# Shaping a nanobody against PhoB

The target was the phosphate regulon transcriptional regulatory protein PhoB (SphR) from Actinomycetes, possibly just one domain of it. The site was a largely helical surface, edged by loops and a little strand, with aromatic, aliphatic and basic side chains.

Target sequence: MPAVRRLQLGSLTIDTGRLTVEIDDEEVHLTPTELRILMLLTEEPGNVYSREKMAYTVWGYQWAGDSRVVDVHIQRLRKKIGSTRIETVRGFGYRFAG

Starting nanobody, 122 residues: QVQLQESGGGLVQAGGSLRLSCAASGNTSNIIMEGWYRQAPGKERELVAGIPDDGSTIYADSVKGRFTISRDNAKNTVYLQMNSLKPEDTAVYYCAVRSLEPGRGLSTYDYWGQGTQVTVSS

Residues were numbered sequentially along each chain, not by an antibody scheme. All structures and binding outcomes came from computed models of the complex, not from measurement. Each candidate was compared with the parent sequence, the best design up to that point.

## CDR1 and CDR3 around the target's Pro32

The first substitution, p.Ile32Leu in CDR1, left predicted binding essentially unchanged. Isoleucine had rested against the target's Pro32 and Arg36. Leucine kept Pro32, exchanged Arg36 for Val58 and formed a backbone hydrogen bond to Trp59, apparently an even trade.

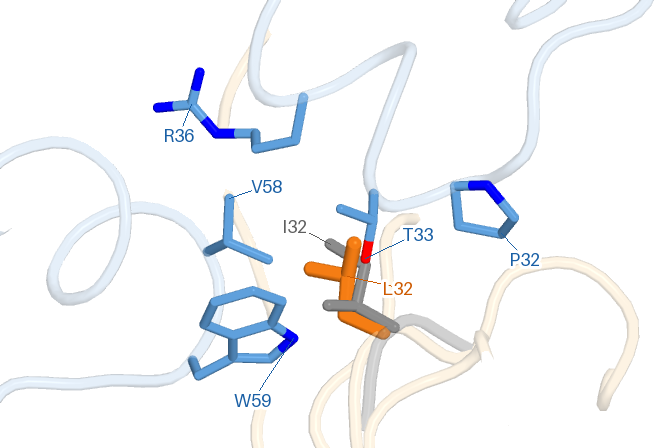
The p.Ile32Leu substitution near target Pro32, Arg36, Val58 and Trp59, with the old side chain gray, the new one orange and target residues blue. Dashes in these pictures mark polar contacts in a single prediction; some don't hold up in repeat predictions, and the text doesn't count them.

The candidate p.Ile32Asp/p.Pro102Phe was predicted to destabilize the complex severely. No reliable binding arrangement emerged. A charge had replaced the hydrocarbon beside the target's Pro32, and a large ring had replaced the CDR3 proline touching the target's Leu19. Either could have been responsible.

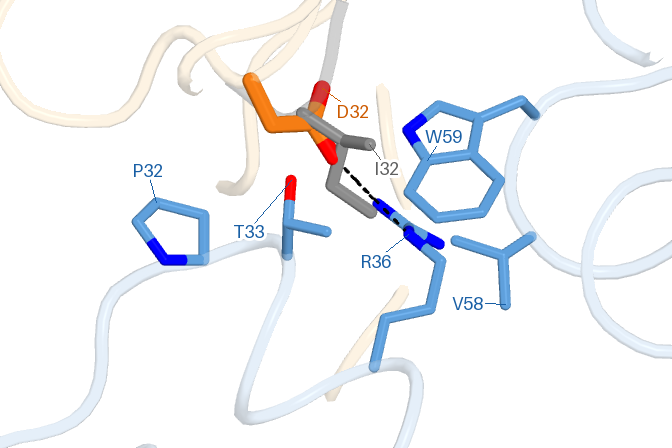
The p.Ile32Asp substitution with target Pro32, Thr33 and Arg36.

With p.Leu100Phe in CDR3, predicted binding was greatly reduced. The leucine had nestled among the target's Leu19, Pro32, Leu35 and Arg36, whereas the phenylalanine variant could not be placed with confidence. This hydrophobic patch probably suited a branched aliphatic chain better than a rigid ring.

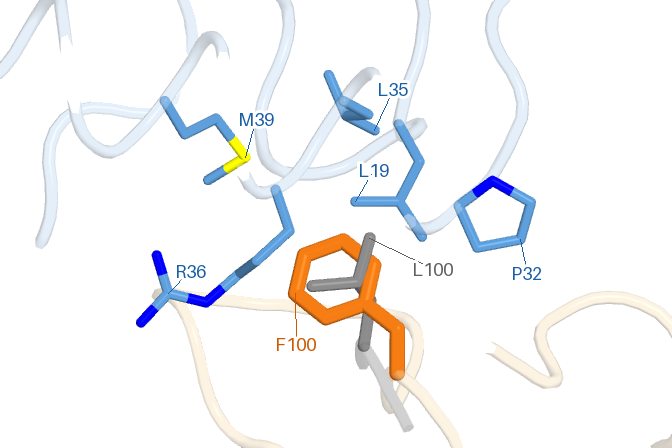
The p.Leu100Phe substitution among target Leu19, Pro32, Leu35 and Arg36.

Next door, p.Glu101Gln was predicted to bind about as well as the parent sequence. Glutamate had only grazed the target's Leu19, and glutamine found no lasting partner. Nearby contacts shifted, but the charge itself seemed to matter little.

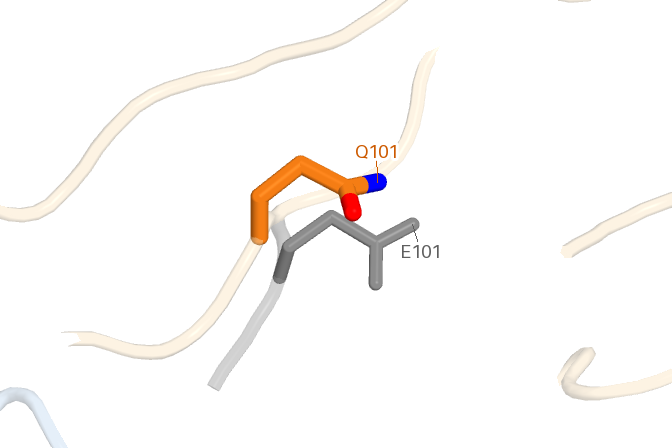
The p.Glu101Gln substitution, with no target residue close enough to draw.

## Around the target's tryptophans

The CDR3 substitution p.Arg98Phe was predicted to weaken binding drastically. Arginine had lain against the target's Trp59 and hydrogen-bonded to the backbone of Thr57. The modeled complex became uncertain with phenylalanine, plausibly because its side chain cannot donate such a bond.

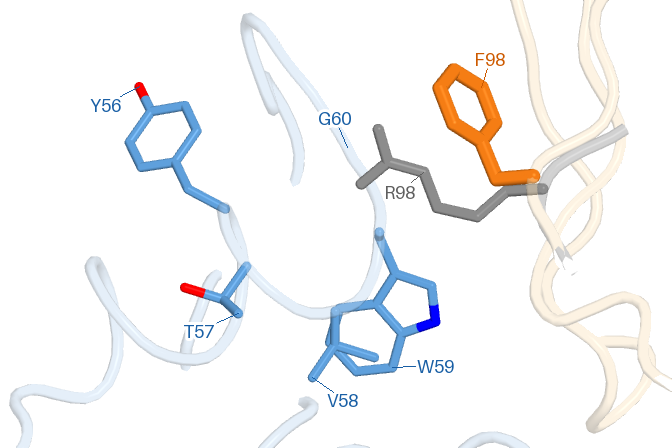
The p.Arg98Phe substitution near target Thr57, Val58 and Trp59.

In CDR1, p.Met33Ala was expected to be a stronger binder. Alanine still touched the target's Trp59 and Trp63, so those contacts did not require methionine. Meanwhile, the binder's Gly103 gained a backbone hydrogen bond to target Thr16, and its Leu106 settled against target Arg36, suggesting a small repositioning. This candidate became the parent sequence.

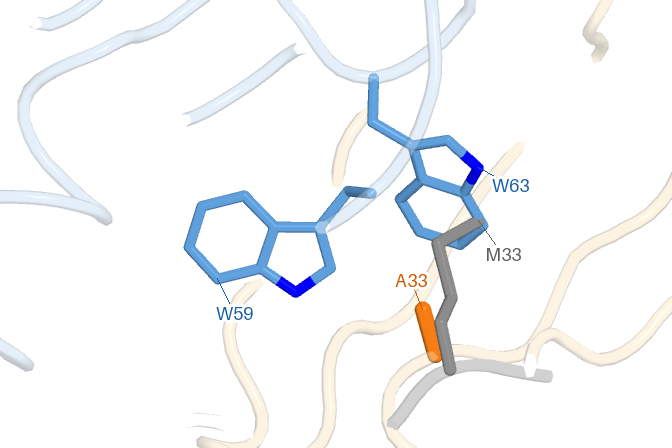
The p.Met33Ala substitution beside target Trp59 and Trp63.

Predicted binding held steady with p.Ile58Lys in CDR2. Like isoleucine, lysine leaned on the target's Trp63, and it added a hydrogen bond to the backbone of Gln62. Perhaps that bond only repaid the cost of drawing a charged group out of water. Isoleucine stayed.

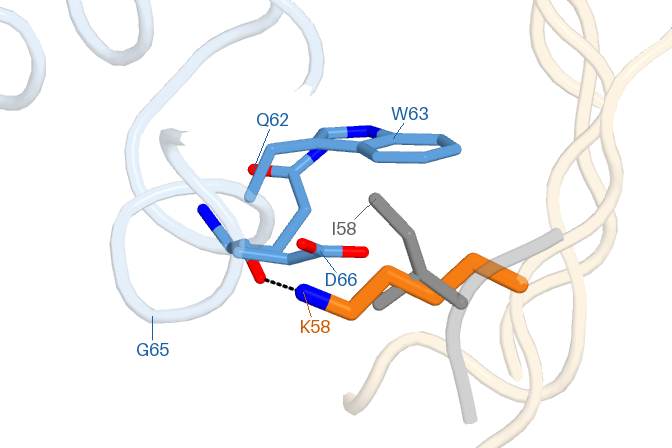
The p.Ile58Lys substitution near target Gln62 and Trp63.

The pairing p.Ile58Lys/p.Arg104Pro was predicted to bind far worse. Lysine now only brushed the target's Trp63, and the CDR3 proline lost arginine's faint contact with target Arg5 and Thr16. The binder shifted, and its Gly103 lost a backbone hydrogen bond to target Gly17. Since lysine alone had been tolerated, the proline or the combination was implicated.

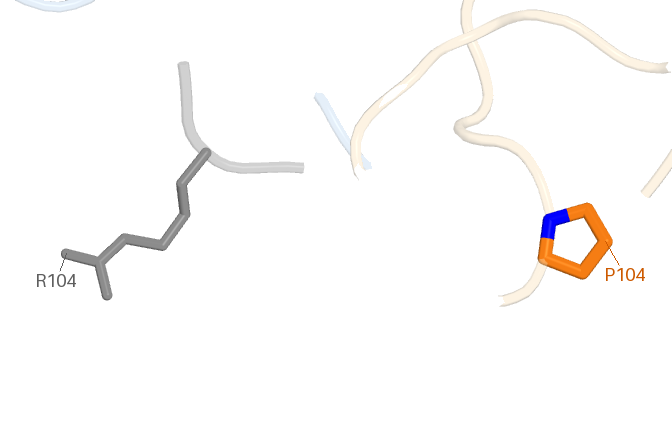
The p.Arg104Pro substitution, with the old binder overlaid on the new pose and no target residue near enough to draw.

For p.Arg98Gln/p.Leu100His, the prediction was a strongly destabilized complex, with no dependable arrangement. The parent's arginine had reached the backbone of target Val58, and its leucine had filled the patch beside target Leu35. Glutamine is shorter and neutral, and histidine is a polar ring, but their effects could not be separated.

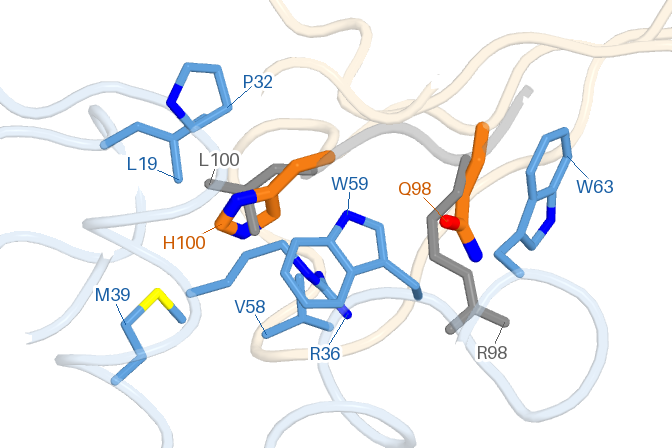
The p.Arg98Gln/p.Leu100His substitutions with target Leu19, Pro32, Arg36, Val58 and Trp59.

## CDR2 and the CDR3 loop

The CDR2 candidate p.Ile51Leu/p.Asp54Asn was expected to be a weaker binder. Position 51 still skimmed the target's Trp63, and position 54 still met His73. Elsewhere, binder Arg98 and Gly103 lost their hydrogen bonds to the target backbone. Removing a negative charge near the target's Arg76 may have contributed, although neither substitution was isolated.

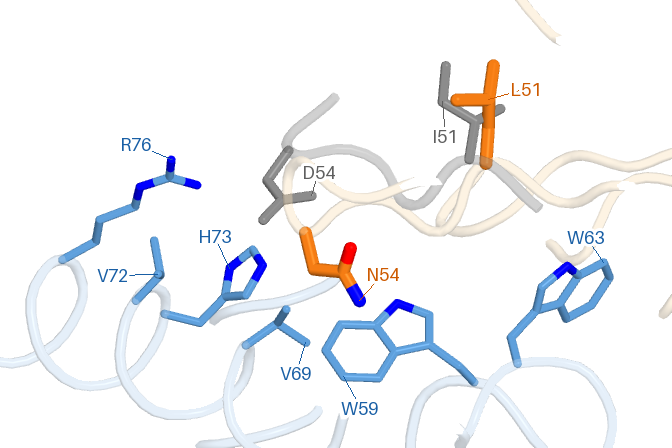
The p.Ile51Leu/p.Asp54Asn substitutions near target Trp63, His73 and Arg76.

On its own, p.Arg104Pro left predicted binding about the same and was not retained. Proline traded arginine's glancing contacts for one with the target's Ala3, while binder Ala33 and Pro52 slipped off target Trp63. The earlier large loss with Lys58 therefore appeared to come from combining two individually tolerated changes.

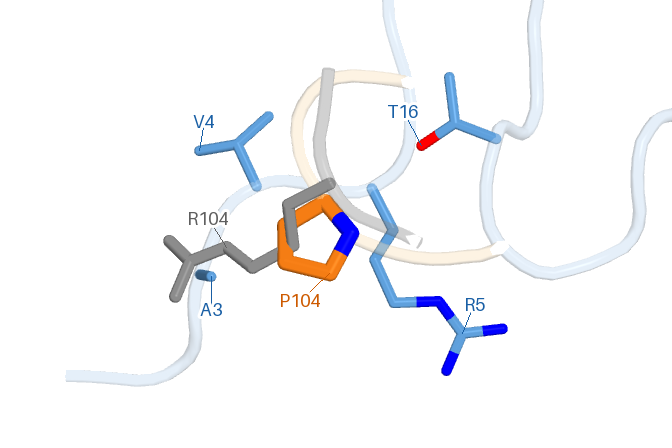
The p.Arg104Pro substitution beside target Ala3, Arg5 and Thr16.

The candidate p.Ala33Arg/p.Leu106Ala was predicted to stabilize the complex. Arginine kept the contacts with the target's Trp59 and Trp63 and added a hydrogen bond to the Trp59 backbone. Its long, positively tipped chain is chemically well suited to aromatic neighbors. In CDR3, leucine had touched target Arg36, Met39, Leu40 and Glu43, whereas alanine touched Thr16 and Met39. Neither change could be credited alone, and both entered the parent sequence.

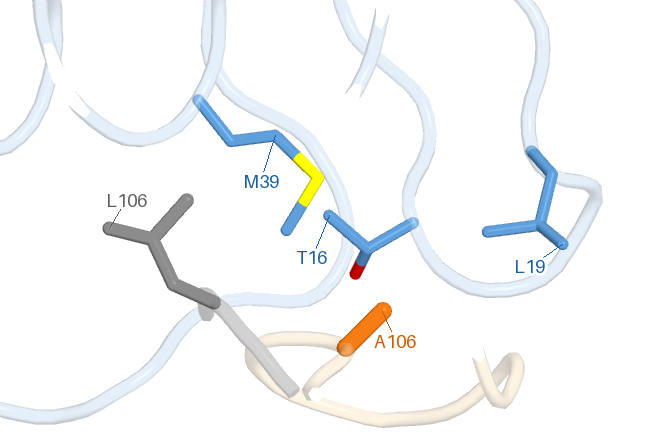
The p.Leu106Ala substitution near target Thr16, Leu19 and Met39, with the old binder overlaid on the new pose.

With p.Pro52Leu in CDR2, predicted binding improved. Proline had contacted only the target's Trp63, while leucine reached Trp59 too. The binder's Asp54 also gained a salt bridge with target Arg76, and its Leu100 regained target Arg36. Fuller hydrophobic coverage and a less constrained backbone could both have helped. Leucine was carried forward.

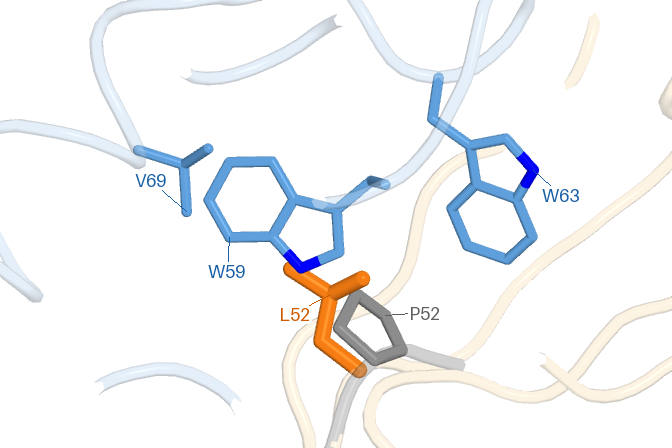
The p.Pro52Leu substitution with target Trp59, Trp63 and Val69.

## The ends of the interface: CDR1, framework and CDR3 tip

The CDR1 pair p.Ile32Trp/p.Arg33Ile was predicted to weaken binding sharply. Tryptophan kept the target's Pro32 and Arg36, added Thr33 and Val58, and hydrogen-bonded to the Val58 backbone. Isoleucine, however, lost arginine's bond to target Trp59 and its contact with Trp63. Binder framework residues Tyr37 and Leu47 also let go of Trp63, so local gains evidently did not cover the wider losses.

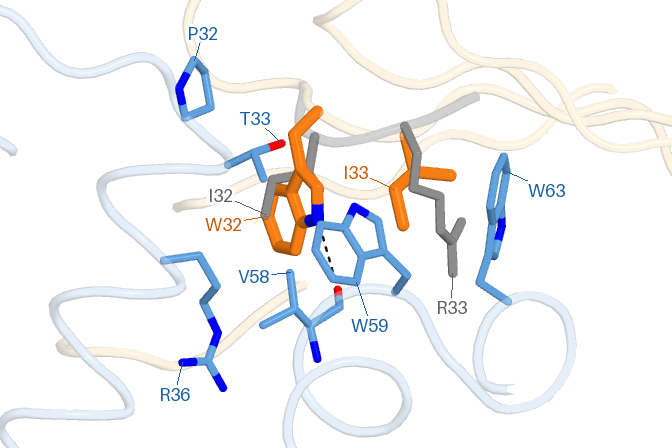
The p.Ile32Trp/p.Arg33Ile substitutions near target Pro32, Arg36, Val58, Trp59 and Trp63.

In this parent sequence, p.Arg104Pro was predicted to bind worse. Arginine had scarcely met the target, and proline made no stable contact. But binder Gly103 lost its backbone hydrogen bonds to target Thr16, and binder Pro102 left target Gly17. Proline's restricted backbone probably reshaped the loop, at a cost that depended on the surrounding sequence.

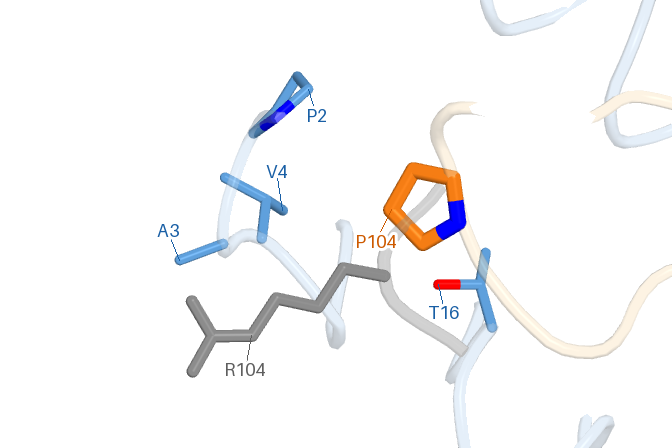
The p.Arg104Pro substitution near target Pro2, Ala3 and Thr16.

Predicted binding was reduced by p.Pro102Ile. Isoleucine kept proline's contact with the target's Leu19 but not with Gly17, and binder Gly103 again lost its bonds to target Thr16. Here proline seemed to hold the turn in a useful shape.

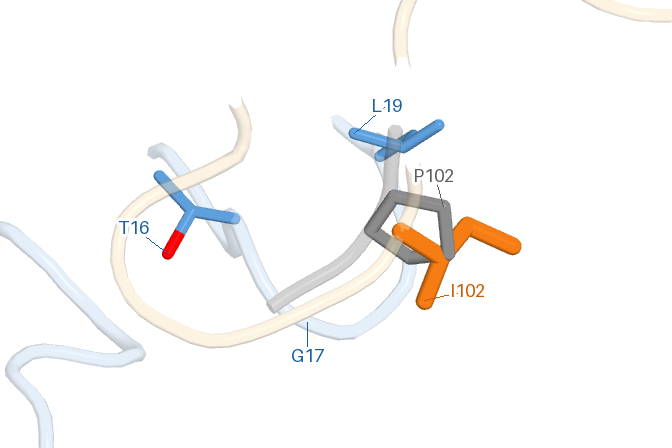
The p.Pro102Ile substitution with target Thr16, Gly17 and Leu19.

The CDR1 candidate p.Asn30Ala/p.Arg33Phe was predicted to destabilize the complex. Alanine gave up asparagine's contact with the target's Leu19 and only grazed Pro32. Phenylalanine lay against target Trp59 and Tyr61, but lost Trp63 and the backbone hydrogen bond. Binder Tyr37 and Leu47 again released Trp63. That recurrence pointed toward position 33, though its replacements were always paired with another change.

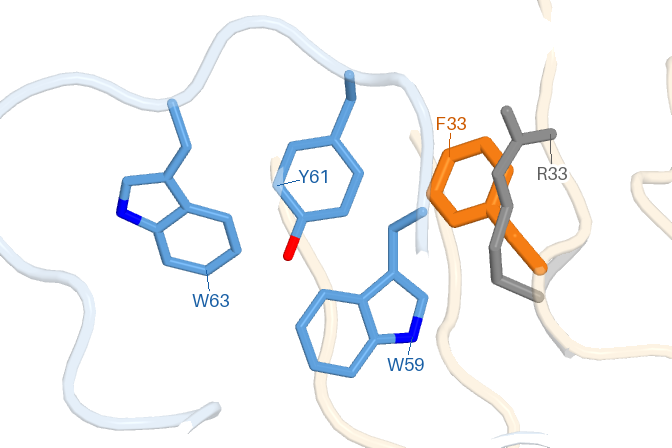
The p.Arg33Phe substitution near target Trp59, Tyr61 and Trp63.

## What the PhoB surface favors

The best design carried p.Met33Arg/p.Pro52Leu/p.Leu106Ala. It was predicted to bind far better than the starting nanobody, and its interface was modeled with confidence.

Best sequence: QVQLQESGGGLVQAGGSLRLSCAASGNTSNIIREGWYRQAPGKERELVAGILDDGSTIYADSVKGRFTISRDNAKNTVYLQMNSLKPEDTAVYYCAVRSLEPGRGASTYDYWGQGTQVTVSS

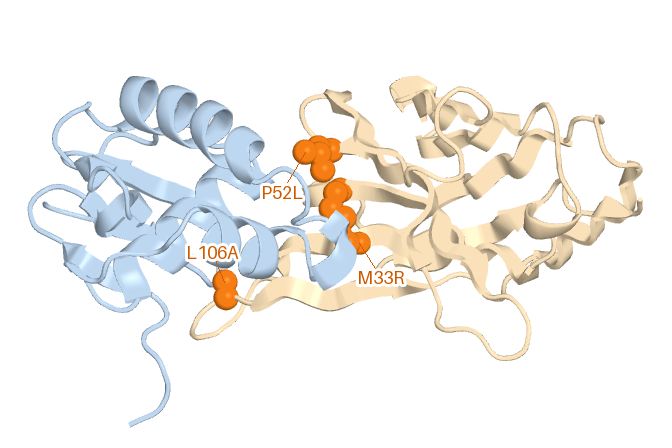
The whole complex, with the target pale blue, the binder pale orange and side chains differing from the start as orange spheres.

The predictions favored covering the target's Trp59 and Trp63 with binder Arg33 and Leu52, supported by Ile58 and framework Tyr37 and Leu47. They favored aliphatic side chains around the target's Pro32: leucine at binder position 100, and isoleucine or leucine at 32. A small alanine at 106 sufficed beside target Met39.

Polar contacts completed the modeled interface. Binder Arg98 donated hydrogen bonds to the backbone of target Thr57 and Val58, binder Asp53 bonded to target Thr33, and binder Asp54 paired with target Arg76. The binder's Pro102–Gly103 turn fitted against target Thr16 and Gly17.

The predictions argued against phenylalanine at binder position 98 or 100, against replacing Pro102, and against proline at 104 in the best design. Less certainly, because the changes came in pairs, they disfavored aspartate or tryptophan at 32, a purely hydrophobic replacement for Arg33, and loss of the charge at 54. Above all, they favored substitutions that preserved the tryptophan contacts and the CDR3 backbone bonds together.